Designing a minibinder against small ribosomal subunit protein bS16

The target is small ribosomal subunit protein bS16 from Spirochaetota.

Target sequence: MVKIRLKRFGTKKRPYYRIVVAESRNPRDGRVLDEVGLYHPIEKDPEKQIVVKEEQVREWLKRGAQPSETVKRLLNKKNITVK

Starting binder sequence: GGPPLSPVDVAITFLEEVEDNGLRLPGATPADKDQFVDEAAKLKTADEILAAYRKYFPNAGPATRRLFMRLDRRVQ

In silico complex, binder last:
């Protein structure tokens, strides 16, 4: 199963996540299939808080990638509606 | 173990791991989870994020609480 999830890269002082596409069944590889966005949870400017490669995300969704609930929420904030 | 976490890292990681482990948050809506993360982004301490956890997820069971406390111990 292909998932769209968050991968942590930040520090305690500057939390920072990449929105990544990865296979769930082989997590020990740590390899991602794609990186489709950025999430800065303490950033106050909404345009800098969530940055998404919209066309790439939509293509992965068409191909059946399953976003985590948190990723769904972030995508919906960017008007990329996910059921 | 693991790297130190901010309170917002605890909130985000907790929600992702709850989903990944099939754990439950009885009565928690998507809006509750949004508010939990948004509040956590303004917090600084382990005690503050623990208080937010109890406020937003008062009916979470022991397995879910154990997951949360494992992450909360990494807030320094």
């Amino acid at each position: 199963m292909v998932k769209i999830r968050l991968k942590r890269f930040g520090t305690k002082k500057r939390p920072y996540y990449r929105i990544v596409v990865a296979e769930s069944r082989n997590p020990r590889d740590g390899r991602v299939l794609d990186e489709v966005g950025l999430y800065h949870p303490i950033e106050k400017d909404p345009e800098k808080q969530i940055v998404v490669k919209e066309e790439q995300v939509r293509e992965w969704l068409k191909r059946g990638a399953q976003p985590s609930e948190t990723v769904k929420r972030l995508l919906n904030k960017k008007n990329i509606t996910v059921k | 173990g693991g790297p130190p976490l901010s309170p917002v890292d605890v909130a985000i990681t907790f929600l992702e791991e709850v989903e990944d482990n099939g754990l439950r948050l009885p009565g928690a809506t998507p809006a509750d989870k949004d508010q939990f993360v948004d509040e956590a982004a303004k917090l600084k301490t382990a005690d503050e994020i623990l208080a937010a956890y109890r406020k937003y997820f008062p009916n979470a069971g022991p397995a879910t609480r154990r997951l949360f406390m494992r992450l909360d111990r990494r807030v320094q």

Nothing here was measured: all structures and effects on binding are a model's predictions.

The first variant changes the binder from L to H at position 15 and D to N at position 34, and ranks far worse than the start. Originally, L15 in helix 1 grazes target T70, while D34 in helix 2 packs against target R73 and forms a salt bridge with it. The variant cannot be placed reliably on the target. Losing the charge that pairs with R73 is a plausible cause, though H15 may contribute.

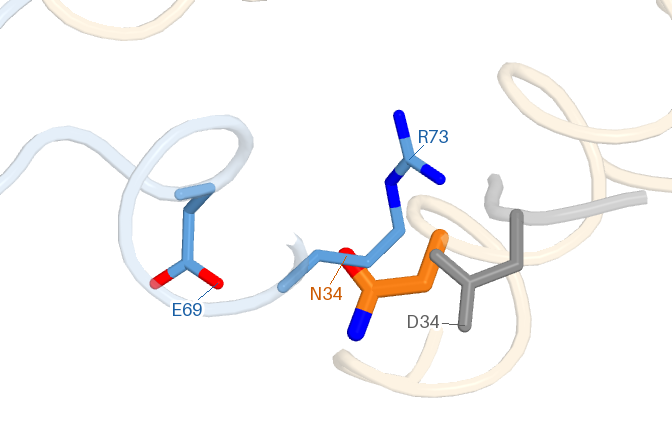
D to N at position 34 near target E69 and R73, with the old side chain gray, the new one orange and target residues blue. These views use one predicted model apiece and draw its polar contacts as dashes; a bond that most other predictions lack is treated as absent in the text.

Again from the start, S to Q at position 6 with D to Y at position 9 is predicted to weaken binding. Loop residue 6 gives up its packing on target K12. In helix 1, Y9 lies against target P15, Y17 and P41 and makes hydrogen bonds, but D9's salt bridge to target R8 is gone. The binder shifts, gaining contacts elsewhere while its V8 leaves P15, which suggests that the ring is hard to accommodate.

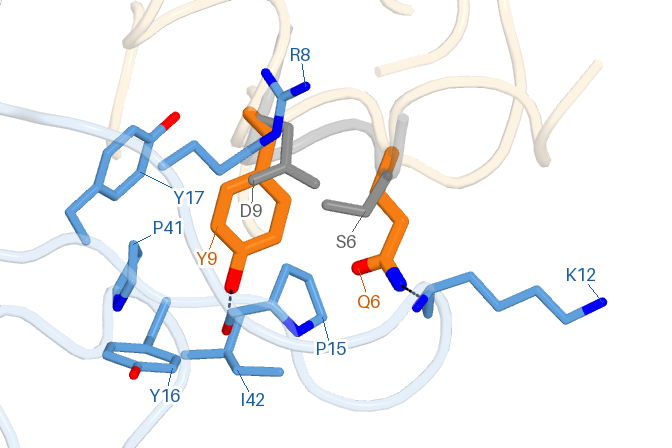
D to Y at position 9 and S to Q at position 6, with target R8, K12, P15, Y17 and P41.

L to D at position 5 with A to S at position 41 is predicted to be deleterious. Loop residue 5 trades packing on target R8 for a salt bridge and takes over the contact with target K12 from binder S6. Residue 41, in helix 2, skims target P41 and I42 both before and after. The new ion pair may not repay the loss of leucine's nonpolar surface, or serine may suit its nonpolar neighbors poorly.

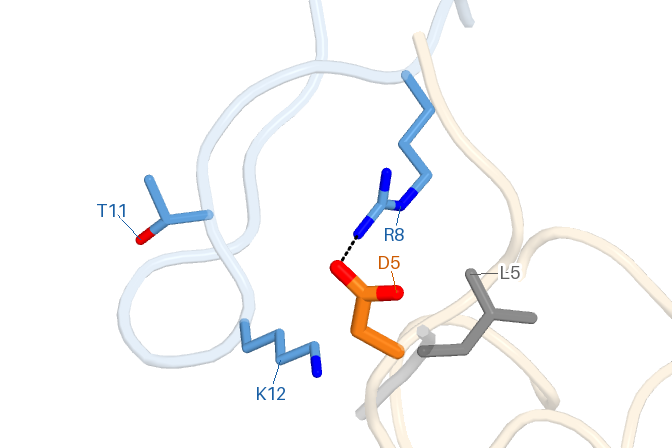
L to D at position 5, with target R8, T11 and K12.

Combining E to F at position 19 with P to V at position 30 is predicted to be severely damaging. In helix 1, E19 rests on target S68 and hydrogen-bonds to the backbone of target E69, which binder P30 only brushes. No convincing complex emerges for the variant. Phenylalanine's side chain cannot make that hydrogen bond, a likely cost.

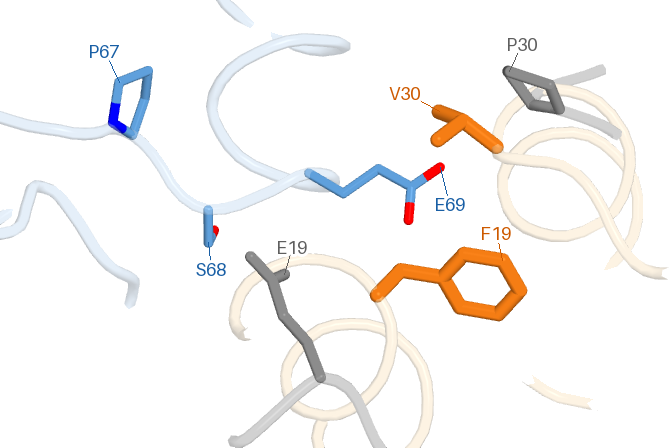
E to F at position 19 and P to V at position 30, laid onto the earlier pose beside target S68 and E69.

The next variant carries P to K at position 4, P to D at position 30 and P to E at position 62, and ranks better. Loop residue 4 loses a backbone hydrogen bond to target R8, and residue 62 in helix 4 has no lasting target contact either way. In helix 2, D30 now packs on target R73, as does binder K33. An acid beside this arginine is an attractive explanation, although the mutations cannot be separated. All three enter the running best.

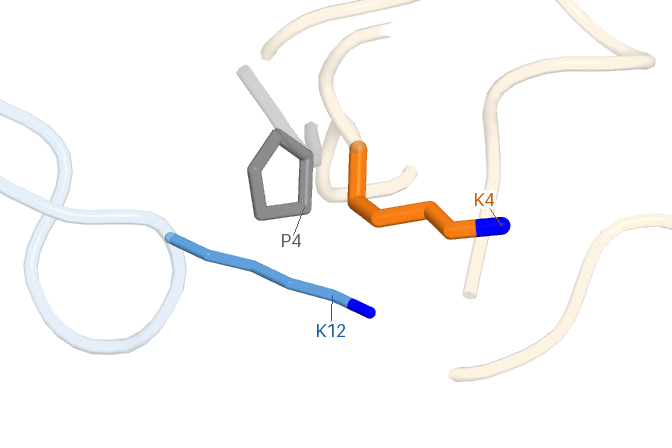
P to K at position 4, with target K12.

E to Q at position 16, E to D at position 17 and Q to H at position 76 together are predicted to weaken binding. In helix 1, residue 16 swaps a hydrogen bond with target S68 for packing and a backbone hydrogen bond at target L6, while D17 preserves a salt bridge to target R28. The terminal residue, now H76, loses its packing on target K12. With gains offsetting losses, the contacts give no clear cause.

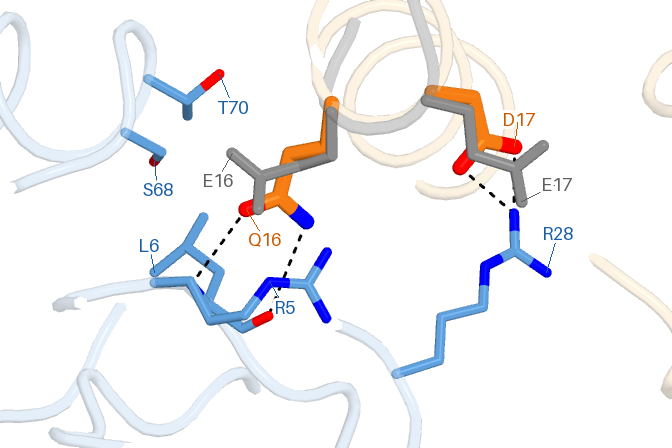
E to Q at position 16 and E to D at position 17, with target L6, R28 and S68.

D to V at position 9 with V to L at position 37 is predicted to be beneficial. V9 forgoes the salt bridge to target R8 and the hydrogen bond to target Y17, packing instead on R8 and P15. In helix 2, L37 extends a light contact with target Y39 to T70 and R73. Better nonpolar fit may outweigh the losses, which include binder V8's packing on P15 and binder E16's bond to S68. Both mutations are carried forward.

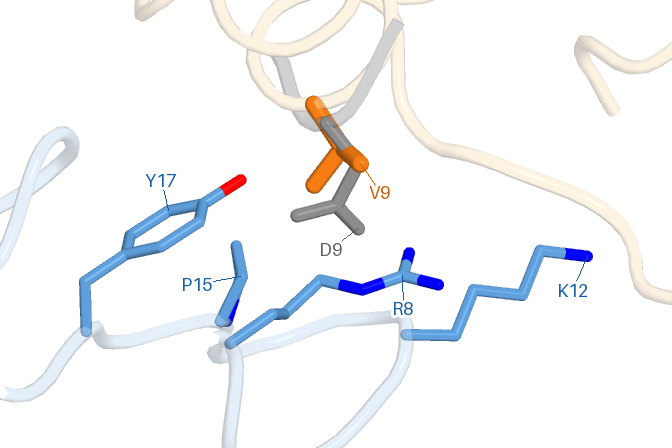
D to V at position 9, with target R8, P15 and Y17.

Against this running best, L to A at position 5 with E to R at position 16 ranks far worse. Binder L5 and E16 make only glancing contact with target R8 and L6, respectively, yet the variant has no dependable bound structure. Such weak contacts explain little, though a new positive charge may be unwelcome on so basic a target.

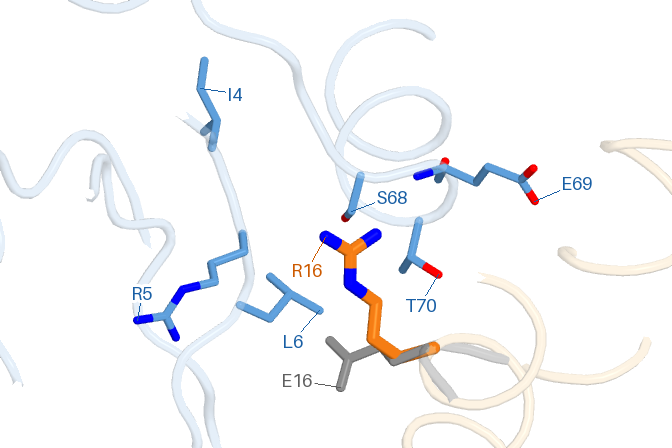
E to R at position 16, laid onto the earlier pose near target R5, L6 and S68.

A variant with I to G at position 12, E to Q at position 16 and A to M at position 41 is predicted to be strongly deleterious. Before the change, binder I12 sits against target Y17 and P41, and binder A41 against target I42. Afterward the binding mode is uncertain. Glycine removes a hydrophobic side chain and tends to destabilize helices, while methionine may crowd I42.

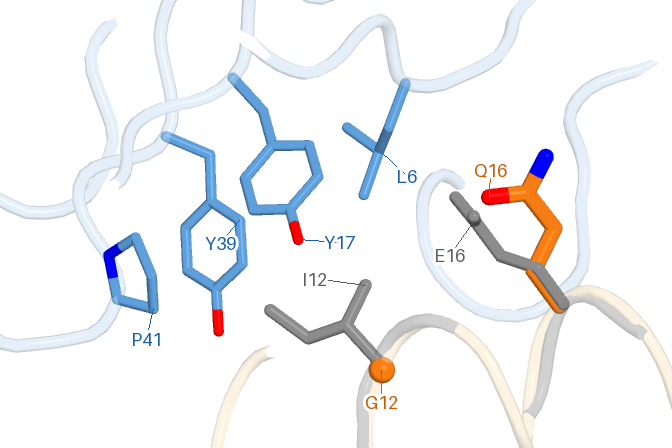
E to Q at position 16 and I to G at position 12, laid onto the earlier pose with target L6, Y17, Y39 and P41.

D to S at position 34 with A to L at position 41 also ranks far worse. In the running best, D34 pairs with target R73 and packs on target K77, and A41 lies against target I42. The model cannot dock the variant with confidence. Serine, like asparagine earlier, lacks the charge for R73, and leucine may be too large for alanine's place.

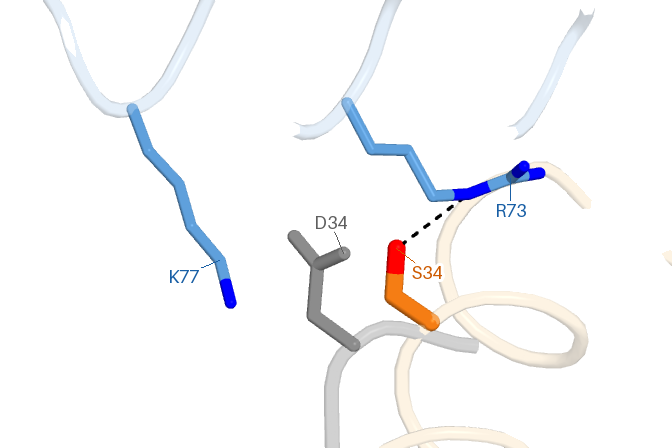
D to S at position 34, with target R73 and K77.

Pairing V to A at position 9 with A to I at position 41 is predicted to weaken binding greatly. No trustworthy arrangement of the chains remains. Alanine offers less surface than V9 to target R8 and P15, and isoleucine again adds bulk beside target I42. Every enlargement at position 41 has fared badly, although always alongside other mutations.

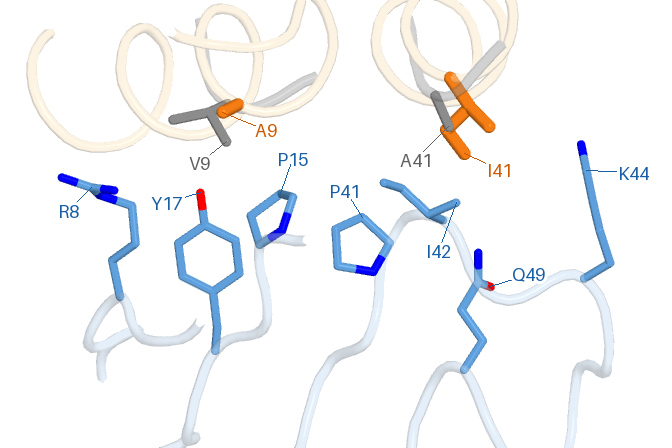
V to A at position 9 and A to I at position 41, with target R8, P15, P41 and I42.

V to E at position 9 with D to P at position 30 is predicted to be highly damaging. E9 packs on target R8, P15 and Y17 and restores a salt bridge to R8. However, binder residues 30 and 33 both lose their packing on target R73, and binder A41 leaves target I42. The ion pair apparently cannot compensate for a looser helix 2.

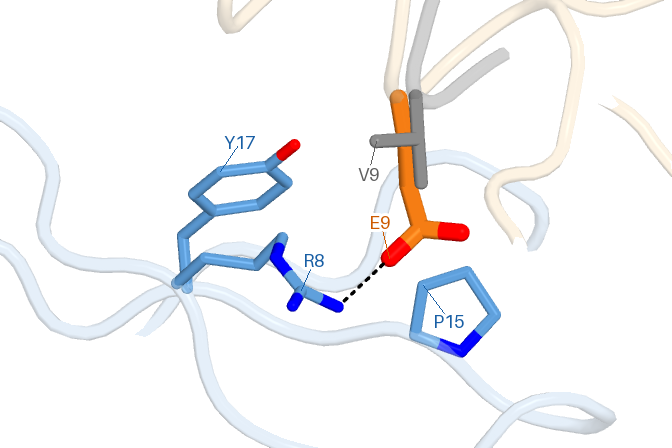
V to E at position 9, with target R8, P15 and Y17.

With K to R at position 4 and E to Y at position 16, the design ranks far worse. The original side chains only skirt target K12 and L6, respectively, and the variant finds no well-defined placement. The old contacts do not account for this, though losing E16's negative charge or adding a bulky ring could matter.

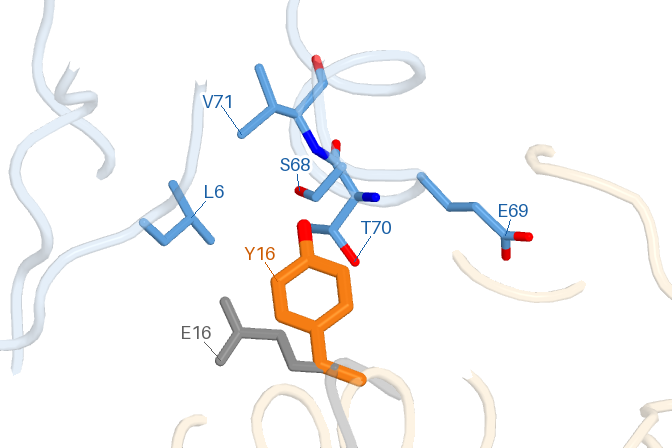
E to Y at position 16, laid onto the earlier pose near target L6, S68 and T70.

D to E at position 38 with I to L at position 49 is predicted to strengthen binding. In helix 2, D38 scarcely reaches target K77, whereas glutamate, one methylene longer, forms a salt bridge with it. Residue 49, in helix 3, has no persistent target contact in either form, so the bridge is the likelier cause, though this is not isolated. Both mutations join the running best.

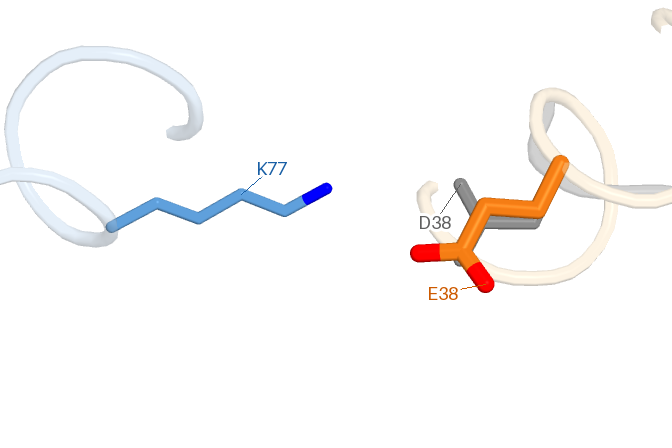
D to E at position 38, with target K77.

K to E at position 4 with V to E at position 9 ranks far worse. Residue 4 stays at the fringe of target K12, and E9 keeps the packing on target R8 and P15 while adding a salt bridge to R8. The contacts do not explain the drop. Since both E9 variants fare badly, a charge here may cost more in lost hydration than its ion pair returns.

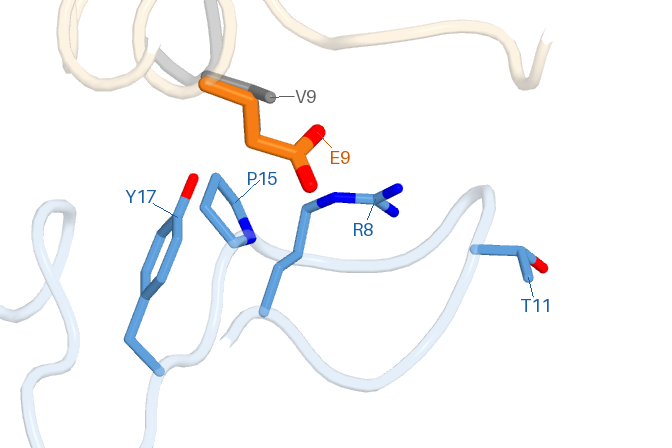
V to E at position 9, with target R8, P15 and Y17.

E to R at position 19 with K to S at position 33 is predicted to be very deleterious. In the running best, E19 hydrogen-bonds to the backbone of target E69, and K33 forms a salt bridge with E69 and packs on target R73. Although the mutations remove like-charge pairings with E69 and R73, the complex is no longer predicted with confidence. The sacrificed bonds probably matter more than those repulsions.

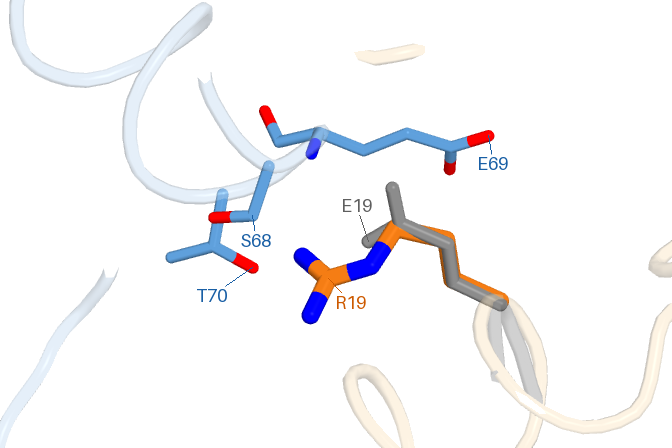
E to R at position 19, laid onto the earlier pose with target S68, E69 and T70.

Introducing L to I at position 5 and L to F at position 37 is predicted to weaken binding sharply. Binder L5 lightly touches target R8, and binder L37 lies just within reach of target Y39, T70 and R73. The variant yields no reliable complex. Since leucine was accepted in place of valine at position 37, a rigid ring may exceed the available room.

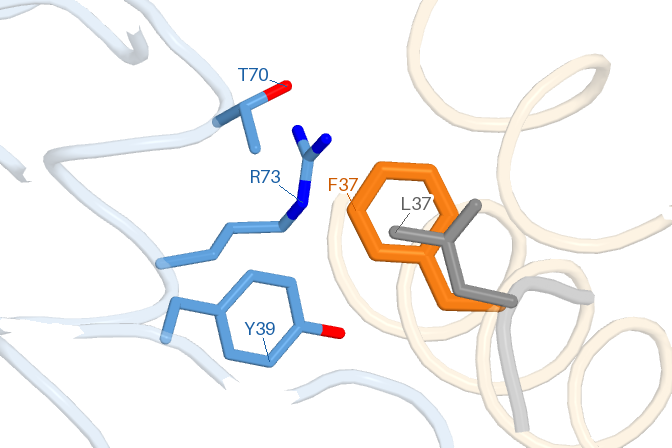
L to F at position 37, with target Y39, T70 and R73.

S to Q at position 6 with L to I at position 15 ranks worse. Both original residues touch the target only lightly, whereas Q6 packs on target P15 and I42, and I15 on target E69 and T70. Binder I12 and E16 also gain contacts, but binder D34 loses its packing on target K77. The contacts leave the decline largely unexplained, a reminder that a busier interface need not be a better one.

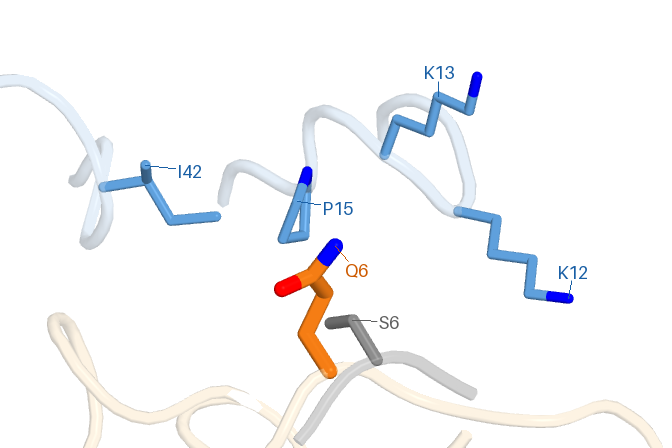
S to Q at position 6, with target K12, P15 and I42.

The best design overall carries K4, V9, D30, L37, E38, L49 and E62. It ranks far better than the start, and its interface is predicted with confidence.

Final binder sequence: GGPKLSPVVVAITFLEEVEDNGLRLPGATDADKDQFLEEAAKLKTADELLAAYRKYFPNAGEATRRLFMRLDRRVQ

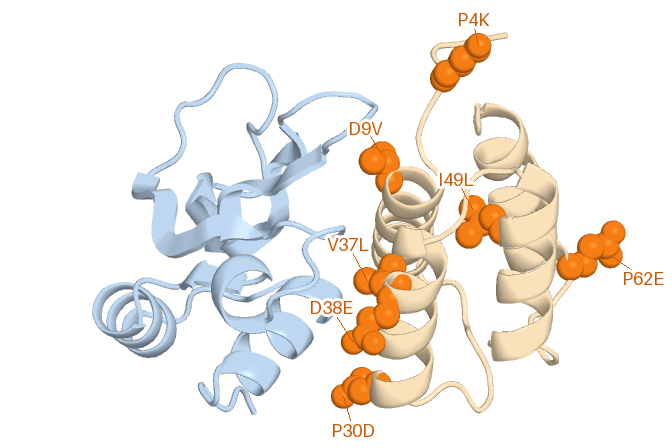
The final complex, with the target pale blue, the binder pale orange and side chains that differ from the start as orange spheres.

The predictions favor a binder that meets this target with two kinds of surface, although every preference is inferred from combined mutations. One is compact and nonpolar: binder V8, V9 and I12 in helix 1 cover target R8, P15, Y17 and P41, a small A41 fits against target I42, and L37 sits lightly near target Y39. The other is charged: binder D30, D34 and the longer E38 line target R73 and K77, while binder K33 pairs with the side chain of target E69 and binder E19 hydrogen-bonds to its backbone.

The predictions disfavor removing the acids at binder positions 16, 19 and 34, shrinking I12, enlarging A41, and placing aromatic rings at positions 9 or 37. They also give no support to pursuing salt bridges with target R8 from positions 5 or 9, where leucine and valine, respectively, belong to the best design.